This post follows one design as its binding residues are changed, asking what each change does at the surface it touches. The target is the ribonuclease P protein component from Candidatus Hepatoplasma crinochetorum, the protein partner of an RNA enzyme that trims precursor tRNAs. Every structure and every outcome here is computed, not measured, so any of them may turn out to be mistaken.

Target sequence: MKKIYSLKNKQLFQKVLSEGKKWYSEYFSIFYLPNDETKIGISIPKKHGDAVFRNKQKRQIKNIIGNFQNLNLIKKNFIIIVKKPFYDLSFEKKEQIIINLLNKFI

The binder is an antibody Fv, a VH paired with a VL, and residues are numbered sequentially along each chain.

Starting design: VH: EVQLVESGGGLVQPGGSLRLSCAASGFDIDDYAMHWVRQAPGKGLEWVASIYVEVDLTSYADSVKGRFTISADTSKNTAYLQMNSLRAEDTAVYYCARVIVSDDPEGSRGVFAYWGQGTLVTVSS VL: DIQMTQSPSSLSASVGDRVTITCRASQSIGNGLAWYQQKPGKAPKLLIYSASTLQSGVPSRFSGSRSGTDFTLTISSLQPEDFATYYCQQADKLPLTFGQGTKVEIK

Modelled complex:
Amino acid sequence: MKKIYSLKNKQLFQKVLSEGKKWYSEYFSIFYLPNDETKIGISIPKKHGDAVFRNKQKRQIKNIIGNFQNLNLIKKNFIIIVKKPFYDLSFEKKEQIIINLLNKFI
Amino acid sequence: EVQLVESGGGLVQPGGSLRLSCAASGFDIDDYAMHWVRQAPGKGLEWVASIYVEVDLTSYADSVKGRFTISADTSKNTAYLQMNSLRAEDTAVYYCARVIVSDDPEGSRGVFAYWGQGTLVTVSS
Amino acid sequence: DIQMTQSPSSLSASVGDRVTITCRASQSIGNGLAWYQQKPGKAPKLLIYSASTLQSGVPSRFSGSRSGTDFTLTISSLQPEDFATYYCQQADKLPLTFGQGTKVEIK
């Protein structure tokens, strides 16, 4: 995932959580606010595993998002919170689920 | 299967305190926003509080702000509502509820697909 | 806060009747509206979310529609088990708010 699409600002992250629209899917909790640009934050809860596990899962998601062609069309501050059932999926299934997720916001 | 079981209701005097519990099974409470919704006898539904433990997000209705505290113990898969400085108008059946999971990203803070059976709180002198 | 004005407050109907209940939001909520059924002594049961999407296990005689900020729950042919109180709820913004309820009674 290109760095320009990363949501880094702590105050903005908290604003999206508190004021944003929410969507609860089988694999994710999604929070978002409209924006002129696309910014994506990925949260893997600490209780879901140790740092090695969480970093592996985060890298997989970032790789899949980075290959998505139309990221610039989302135009939201967009937070993805990962649920436990996601981790047990094959990489192919994870890829399909994330592609389908992103397409719902274009 | 998702189940929610409330407990801790009862009779309490005005100014008193009570703690409600919502024991969840069939899902991890840290993966969803959990809510308390109340219904006064013969009245409609009123949202009271919500918690999303994963991101430490809590919210309260103005009618209970400063008096009620929502919390959770994820090791027990249980949400709580601590009710202090209780008033007669807090008399209600208290439901805990979990948000829907759907393929539709209609932005919302919660539609409640799962409810417990409720626990009655009566505040009377 | 978003006020949800539900009407009528009660109605009487016979089995087989078409029943229509309306709900108006005080500001735009998009499709962020749900409908619930509640029977005496029971928890509410979700019928419809996203204004028109039927919850799993809910009979197809229930339907929902939206026109701007006006929302409608329709029961196409009322059954004996449908005598209950119905609530709309906006699910777009906190505080989450409910309509006052519509009691559907047997005629």
């Amino acid at each position: 995932m290109k760095k320009i699409y990363s949501l880094k600002n702590k105050q903005l992250f908290q604003k999206v959580l508190s004021e944003g629209k929410k969507w609860y899917s089988e694999y994710f909790s999604i929070f978002y606010l409209p924006n002129d640009e696309t910014k994506i934050g990925i949260s893997i809860p600490k209780k879901h595993g140790d740092a090695v596990f969480r970093n592996k899962q985060k890298r997989q998601i970032k790789n899949i998002i980075g290959n998505f062609q139309n990221l610039n069309l989302i135009k939201k501050n967009f937070i993805i919170i990962v649920k436990k059932p996601f981790y047990d999926l094959s990489f192919e299934k994870k890829e399909q689920i994330i592609i389908n997720l992103l397409n719902k916001f274009i | 299967e998702v189940q929610l079981v409330e407990s801790g209701g009862g009779l309490v005097q005005p100014g008193g305190s009570l703690r409600l519990s919502c024991a969840a099974s069939g899902f991890d409470i840290d993966d969803y926003a959990m809510h308390w919704v109340r219904q006064a006898p013969g009245k409609g539904l009123e949202w009271v509080a919500s918690i999303y433990v994963e991101v430490d997000l809590t919210s309260y209705a103005d009618s209970v702000k400063g008096r009620f505290t929502i919390s959770a113990d994820t090791s027990k898969n249980t949400a709580y509502l601590q009710m202090n400085s209780l008033r007669a108008e807090d008399t209600a059946v208290y439901y805990c509820a979990r948000v829907i999971v759907s393929d539709d990203p209609e932005g919302s803070r919660g539609v409640f697909a799962y409810w417990g059976q409720g626990t009655l709180v009566t505040v009377s002198s | 806060d978003i006020q949800m004005t539900q009407s009528p407050s009660s109605l009487s109907a016979s089995v087989g009747d078409r029943v229509t209940i309306t709900c108006r939001a005080s500001q735009s909520i998009g499709n962020g509206l749900a409908w619930y059924q509640q029977k005496p002594g029971k928890a509410p049961k979700l019928l419809i979310y996203s204004a028109s999407t039927l919850q799993s296990g809910v009979p197809s005689r229930f339907s929902g529609s939206r026109s701007g900020t006006d929302f409608t729950l329709t029961i196409s042919s009322l059954q004996p088990e449908d005598f209950a109180t119905y609530y709309c709820q906006q699910a777009d913004k906190l505080p989450l708010t409910f309509g006052q309820g519509t009691k559907v009674e047997i005629k």

The target surface is rich in lysine (Lys21, Lys22, Lys47, Lys83, Lys84, Lys104) and also offers aromatic residues: Trp23, Tyr24, Phe31, Tyr32 and Phe105. VH does most of the work. In its first CDR, Asp28 and Asp30 form salt bridges with Lys84 and Lys47. In the second, Tyr52 lies against Tyr24, Ser29, Phe31 and Ile81, while Val55 and Leu57 cover Leu17 and Ser18. The long third CDR runs along the strand from Lys22 to Tyr24: Ser102 pairs with it through backbone hydrogen bonds, Pro105 sits on Trp23, Lys104 and Phe105, and Arg109 reaches Ser18 and Lys22. VL contributes one main contact, a salt bridge from Asp92 to Lys21.

### VH A33E

This candidate carries a single mutation, A33E, in the first CDR of VH. Its predicted affinity is essentially unchanged, so the starting design remains the running best. Ala33 touches Tyr24. Glu33 keeps that contact and adds a salt bridge with the target's Lys22. The opposite charges suit each other, yet the extra bridge brings no predicted gain; the contacts don't show why.

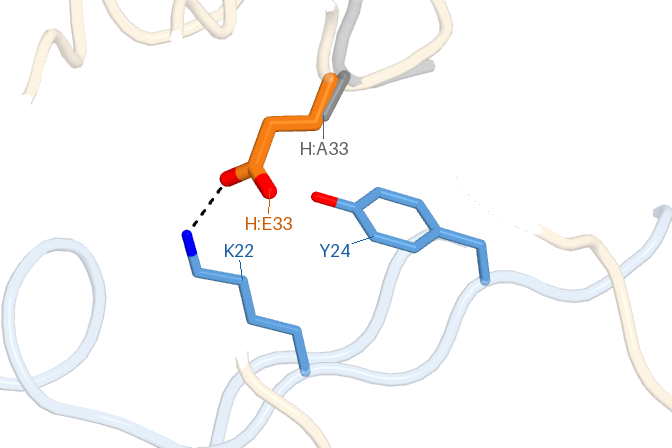
VH A33E beside target residues Lys22 and Tyr24, with the old side chain in gray, the new one in orange and the target in blue. Here and below, any dashes link polar atoms that lie close in one sampled model; the text follows the consensus of the predictions, so the two can differ.

### VH D104Y with P105I

Two neighbors in the third CDR of VH change together: D104Y and P105I. The candidate underperforms the running best in silico by a wide margin and is dropped. Asp104 only grazes Trp23, but Pro105 rests on Trp23, Lys104 and Phe105, and its backbone hydrogen-bonds Tyr32. With both mutations the model no longer places the binder reliably, so there are no new contacts to interpret, and the two effects can't be separated.

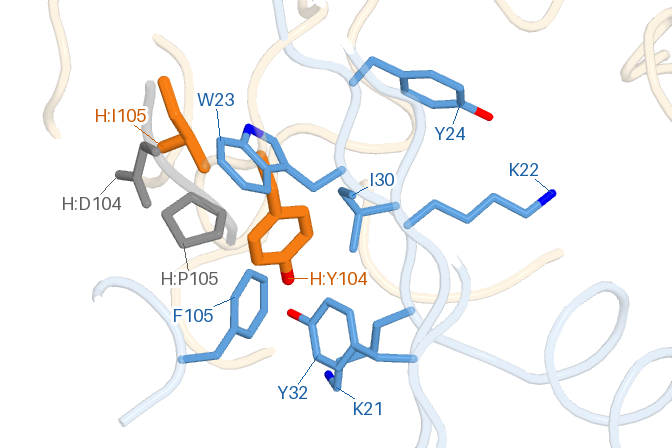
VH D104Y and P105I, laid onto the earlier design's pose, near target residues Trp23, Tyr32 and Phe105.

### VH R109S

R109S, near the end of the third VH CDR, is the only mutation here. It outperforms the starting design in silico and becomes the running best. Arg109 hydrogen-bonds the backbone of Ser18 and lies against Lys22, a residue of the same charge. Ser109 gives up the hydrogen bond but still touches Lys22. A likely reason for the gain is relief of the repulsion between two positive side chains.

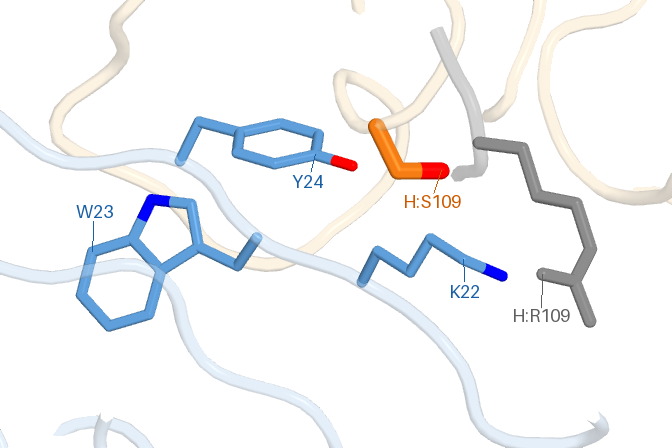
VH R109S near target residues Lys22, Trp23 and Tyr24, with the old binder laid onto the new pose.

### VH L57F with P105L

This candidate pairs L57F in the second VH CDR with P105L in the third. The modelled interaction gets much weaker, and the running best stays in place. Phe57 still covers Leu17 and Ser18, as Leu57 does. Leu105 keeps Trp23, Lys104 and Phe105 and even adds Tyr32. On contacts alone this looks like a fair trade, so they don't explain the large drop, nor which mutation is responsible.

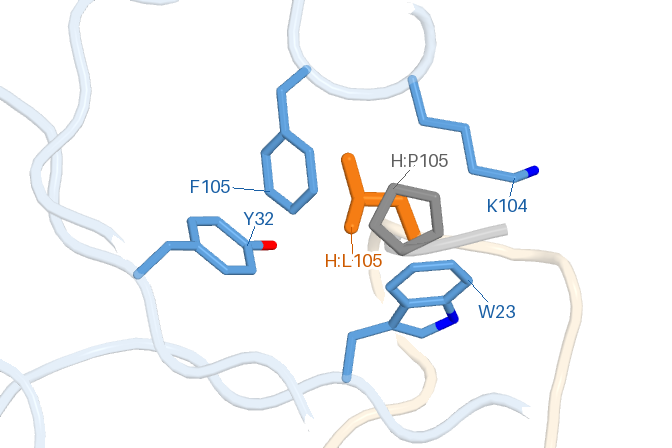
VH P105L against target residues Trp23, Tyr32, Lys104 and Phe105.

### VH D104S with S109N

D104S and S109N both fall in the third VH CDR. Together they leave predicted affinity about where it was, and neither is kept. Ser104 gains a backbone hydrogen bond to Trp23. Asn109 touches Lys21 as well as Lys22, and its side chain hydrogen-bonds the backbone of Lys22. Elsewhere, Tyr32 of VH loses its contact with Lys83. The new polar contacts are reasonable ones, but they earn no clear advantage.

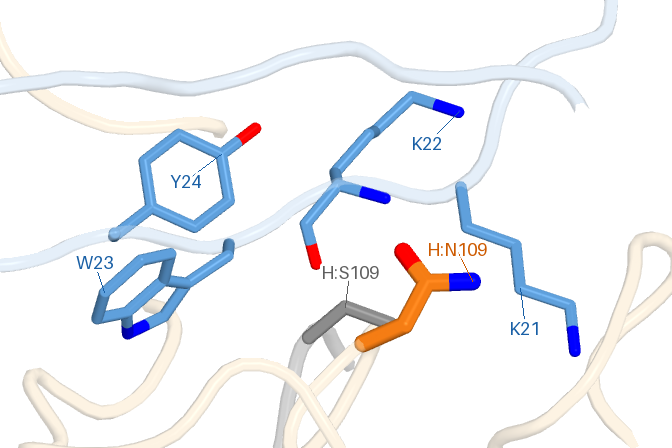
VH S109N near target residues Lys21, Lys22, Trp23 and Tyr24.

### VH V101P with S102T

Here V101P and S102T sit side by side in the third VH CDR. The candidate is level with the running best, which is retained. Pro101 keeps the contact with Ser25 but loses Glu26. Thr102 reproduces all of Ser102's hydrogen bonds: backbone links to Trp23 and Tyr24, and a side-chain bond to Trp23. That is plausible, since serine and threonine share a hydroxyl group.

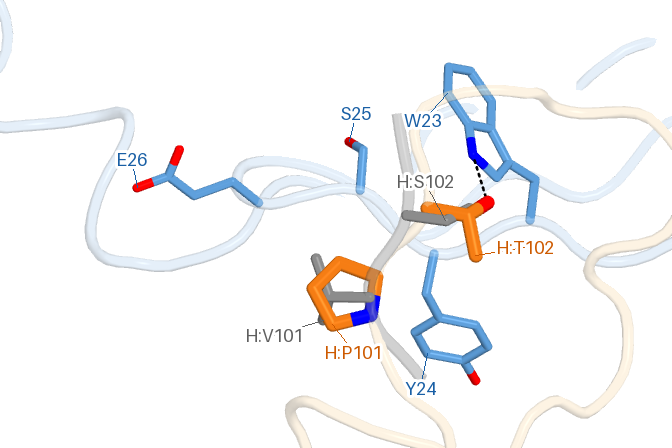
VH V101P and S102T near target residues Trp23, Tyr24, Ser25 and Glu26.

### VH P105A with VL D92E

This candidate changes both chains: P105A in VH and D92E in VL. It underperforms the running best in silico and is set aside. Glu92 of VL preserves the salt bridge with Lys21. Ala105 of VH still meets Trp23 but no longer reaches Lys104 or Phe105. The smaller side chain probably covers too little of the target, although the VL mutation could also contribute.

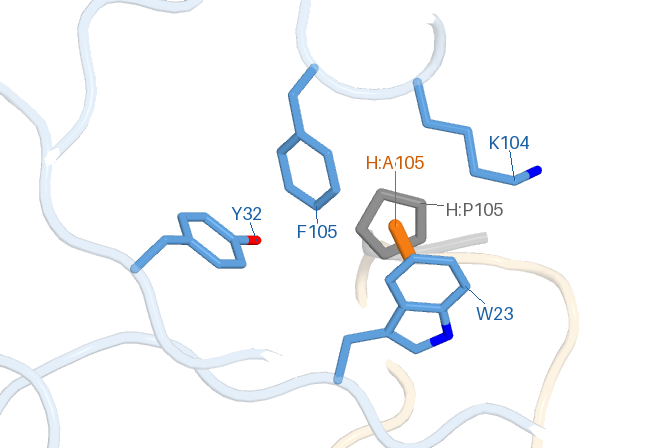
VH P105A near target residues Trp23, Tyr32, Lys104 and Phe105.

### VH D28P with S102T

D28P in the first VH CDR is combined with S102T in the third. The pair is predicted to stabilize the complex relative to the running best, and both mutations are carried forward. Asp28 bridges to Lys47 and Lys84, whereas Pro28 makes no steady contact. Thr102 again matches the hydrogen bonds of Ser102. Meanwhile Asp104 picks up a salt bridge with Lys104, and Tyr32 of VH moves from Lys83 to Tyr24. These shifts don't settle where the improvement comes from, and credit can't be divided between the two.

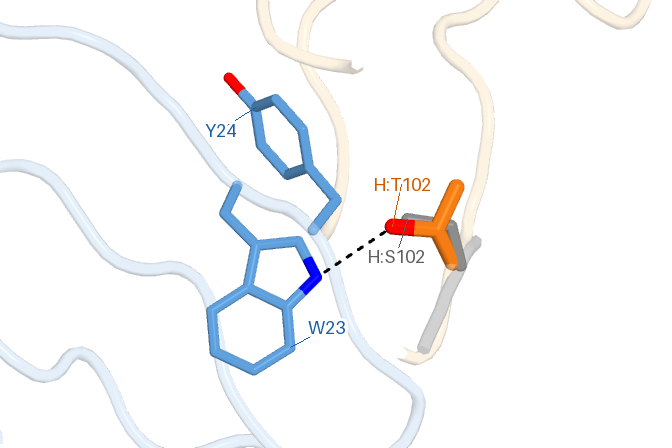
VH S102T near target residues Trp23 and Tyr24.

### VH T102I

T102I is tested alone. Its predicted affinity is far lower, and threonine stays. Ile102 retains the backbone hydrogen bonds to Trp23 and Tyr24 but loses the side-chain bond to Trp23, because isoleucine has no polar group to form one. Tyr52 of VH also loses Tyr24. The missing hydroxyl is the likeliest cause, given that the backbone pairing survives.

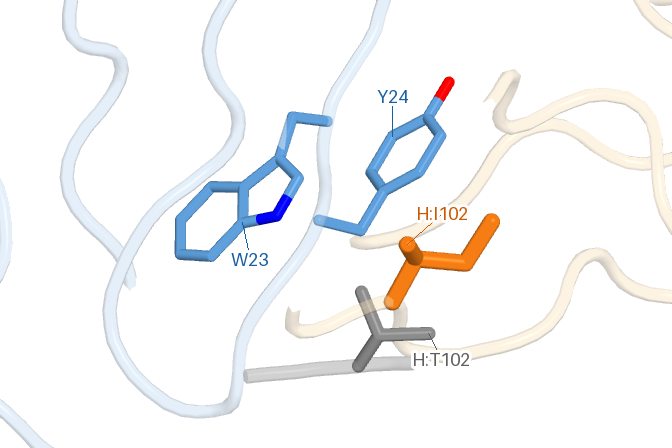
VH T102I near target residues Trp23 and Tyr24.

### VH D31Y with V101A

D31Y in the first VH CDR joins V101A in the third. This candidate outperforms the running best in silico and replaces it. Asp31 touches Lys83 and makes a backbone hydrogen bond to Ser29. Tyr31 keeps both, adds a backbone bond to Lys83 and spreads onto Pro85. Ala101 gives up Val101's contact with Ser25 and only brushes Tyr24. The broader tyrosine surface may help, but the two mutations arrive together.

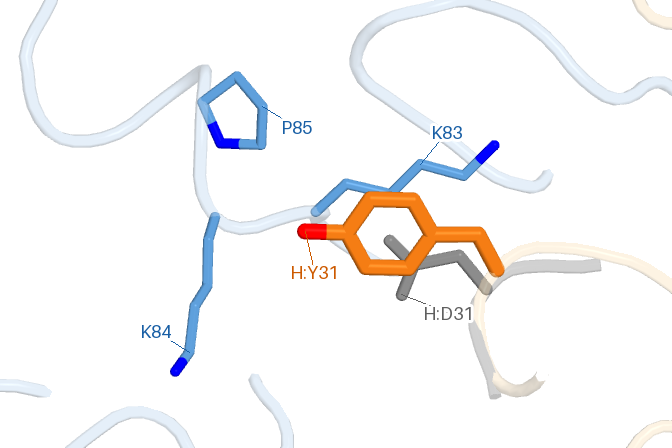
VH D31Y near target residues Lys83, Lys84 and Pro85.

### VH A33L with S109K

A33L and S109K alter the first and third VH CDRs. The pair is predicted to destabilize the complex severely, so the running best stands. Ala33 touches Tyr24, and the side chain of Ser109 hydrogen-bonds the backbone of Lys22. The model can't settle on a placement for the double mutant. Lys109 would return a positive charge to a lysine-rich spot, a plausible problem, but the larger Leu33 may matter just as much.

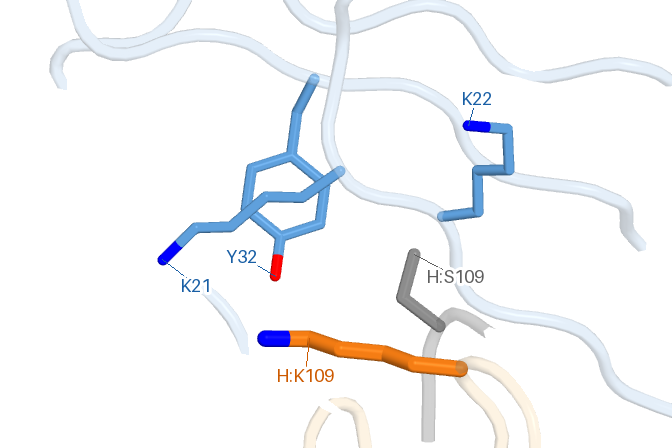
VH S109K near target residues Lys21, Lys22 and Tyr32.

### VH Y31I with L57Y

Next, Y31I in the first VH CDR is paired with L57Y in the second. The modelled interaction gets weaker, and neither mutation is adopted. Ile31 keeps its backbone hydrogen bonds to Ser29 and Lys83 but loses Pro85. Tyr57 holds Leu17 and Ser18. The larger disturbance is at Tyr52 of VH, which loses Tyr24, Ile81 and its hydrogen bond to Ser29. That loss probably costs more than Glu54's new contacts with Tyr24 and Ile81 repay.

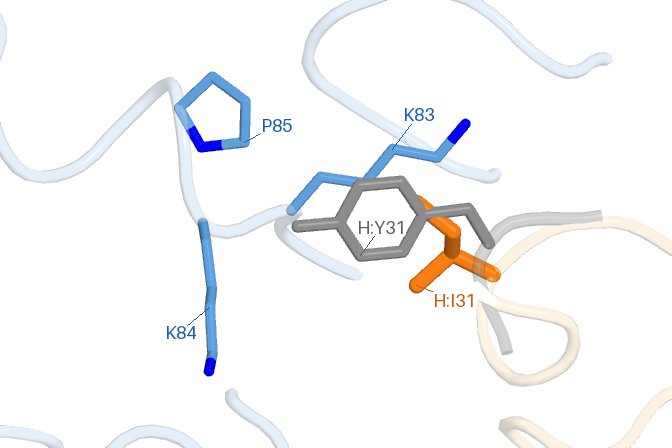
VH Y31I near target residues Lys83, Lys84 and Pro85.

### VH T102Y with P105Y

Two tyrosines enter the third VH CDR: T102Y and P105Y. Predicted affinity falls sharply, and the candidate is discarded. Tyr102 touches Trp23 but has none of Thr102's hydrogen bonds to Trp23 and Tyr24. Tyr105 keeps only Lys104, where Pro105 also covers Trp23, Tyr32 and Phe105. New backbone bonds from Gly107 and Ser108 evidently don't compensate. The bulk of the two rings may be displacing the loop.

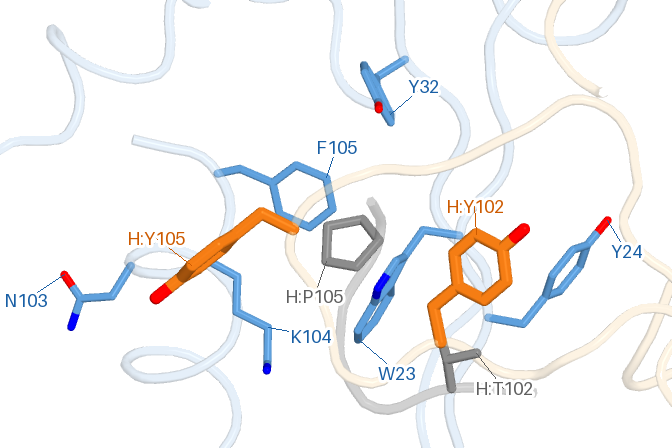
VH T102Y and P105Y near target residues Trp23, Tyr24, Tyr32, Lys104 and Phe105.

### VH D103T with P105L

D103T is combined with P105L, both in the third VH CDR. The candidate underperforms the running best in silico and goes no further. Thr103 makes the same backbone hydrogen bond to Lys104 as Asp103. Leu105 loses Tyr32 while keeping Trp23, Lys104 and Phe105. Nearby, Thr102's side-chain bond to Trp23 and Asp104's salt bridge with Lys104 both disappear. Losing those polar contacts may account for the decline, whichever mutation sets it off.

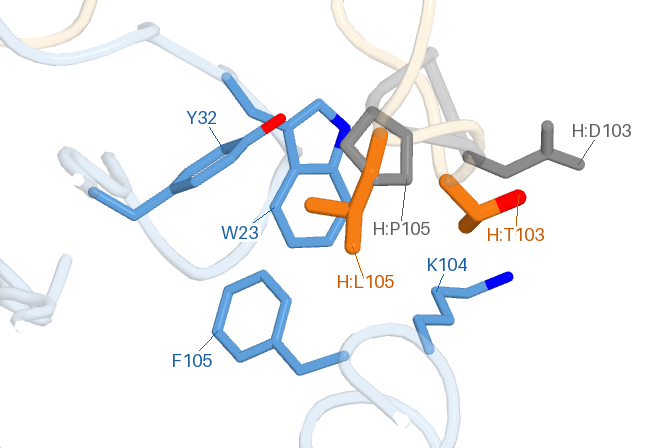
VH D103T and P105L near target residues Trp23, Tyr32, Lys104 and Phe105.

### VH Y31W with S108G

Y31W in the first VH CDR accompanies S108G in the third. Together they are predicted to destabilize the complex, and the running best is kept. Trp31 still covers Lys83 and Pro85, but its backbone bond to Ser29 is gone. Gly108 loses Ser108's light touch on Lys22 and Trp23. Tyr52 also loses Ile81, and Asp104 its bridge to Lys104. The larger ring clearly adds no contact here, though glycine may share the blame.

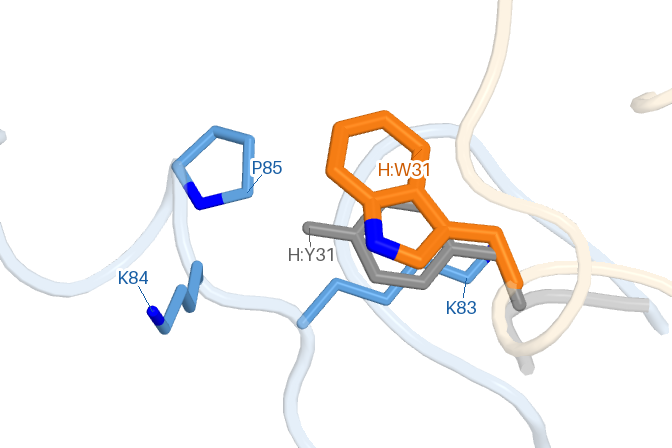
VH Y31W near target residues Lys83, Lys84 and Pro85.

### VH Y31N with D104N

Y31N and D104N place an asparagine in each of two VH CDRs, the first and the third. Predicted affinity holds steady, and the running best is unchanged. Asn31 preserves the backbone bonds to Ser29 and Lys83 but gives up Pro85. Asn104 exchanges a salt bridge with Lys104 for a hydrogen bond to the same lysine. A neutral polar side chain seems adequate there.

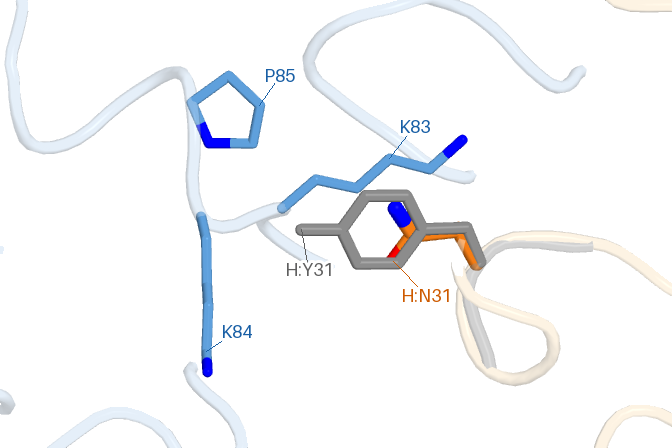
VH Y31N near target residues Lys83, Lys84 and Pro85.

### VH E54T

E54T, in the second VH CDR, is tried on its own. The result is a tie, and glutamate remains. Glu54 touches Pro45 and bridges to Lys47. Thr54 still touches Pro45 but, being uncharged, can't form the bridge. Asp30 of VH also bridges to Lys47, which may be why the loss goes unnoticed.

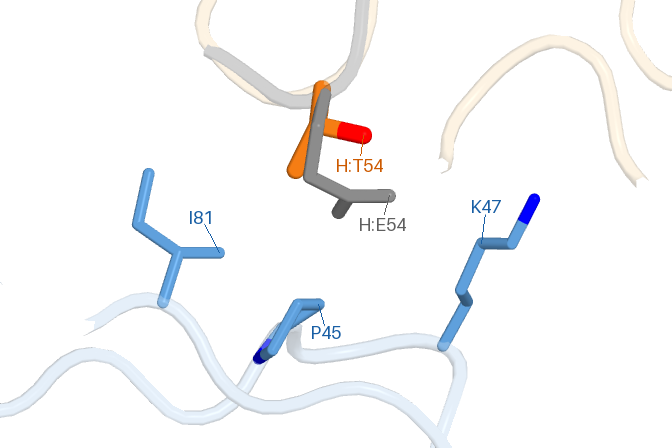
VH E54T near target residues Pro45, Lys47 and Ile81.

### VH A101L

A101L, in the third VH CDR, is also a lone mutation. Its predicted affinity is lower, and alanine is retained. Ala101 barely meets Tyr24, while Leu101 rests on Ser25. Val55 gains Ile81, but Tyr31 loses its backbone bond to Lys83. The bulkier side chain probably pushes its surroundings slightly out of place.

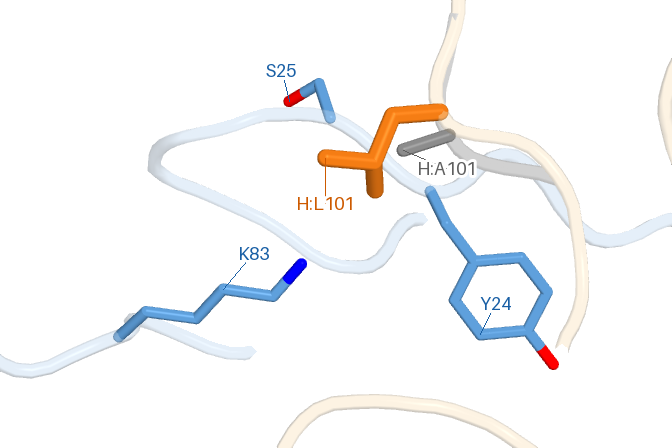
VH A101L near target residues Tyr24, Ser25 and Lys83.

### The final design

The best design overall is the candidate that introduced D31Y and V101A. Relative to the start it carries D28P, D31Y, V101A, S102T and R109S, all in VH, and its predicted affinity is far higher.

Final design: VH: EVQLVESGGGLVQPGGSLRLSCAASGFPIDYYAMHWVRQAPGKGLEWVASIYVEVDLTSYADSVKGRFTISADTSKNTAYLQMNSLRAEDTAVYYCARVIATDDPEGSSGVFAYWGQGTLVTVSS VL: DIQMTQSPSSLSASVGDRVTITCRASQSIGNGLAWYQQKPGKAPKLLIYSASTLQSGVPSRFSGSRSGTDFTLTISSLQPEDFATYYCQQADKLPLTFGQGTKVEIK

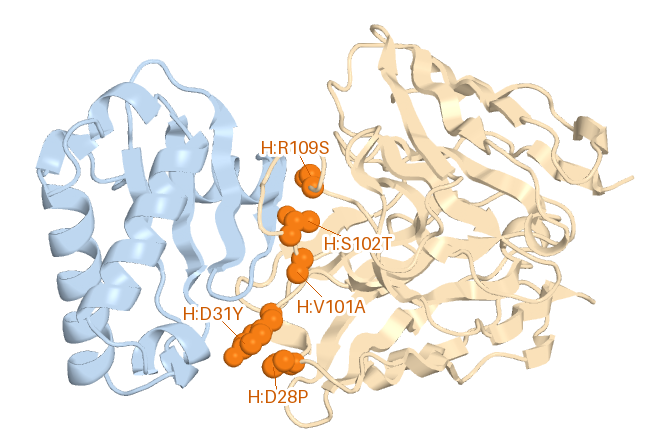
The whole final complex, with the target in pale blue, the binder in pale orange and the side chains that differ from the start as orange spheres.

### What this target wants from a binder

The predictions favor a VH-led interface whose third CDR follows the target strand from Lys22 to Tyr24. At position 102 they favor a small side chain with a hydroxyl: serine and threonine make the same bonds, while isoleucine, tested alone, costs a great deal. At 105 they favor proline, set among Trp23, Tyr32, Lys104 and Phe105. Alanine, leucine, isoleucine and tyrosine all accompany losses there, though always alongside another mutation.

Position 109 sits beside Lys22 and suits a small, uncharged side chain. Replacing arginine with serine helps by itself, asparagine is tolerated in a pair, and lysine appears in a failed one. Position 101 is better kept small, since leucine alone weakens the prediction. At 31, tyrosine belongs to the best design and asparagine holds level in a pair, whereas isoleucine and tryptophan appear only in weaker pairs.

The surrounding lysines make acidic residues a natural choice, but no single salt bridge tested looks decisive. Adding one at 33 brings nothing, losing one at 54 costs nothing, and the one at 28 disappears in a pair that improves. Leu57 is best left alone for now, as both aromatic replacements came in weaker pairs. Tyr52, with its broad contact on Tyr24, Ser29, Phe31 and Ile81, was never mutated, so its importance is inferred from contacts only. Above all, the predictions advise against positive charge near Lys22 and against giving up the polar side chain at 102.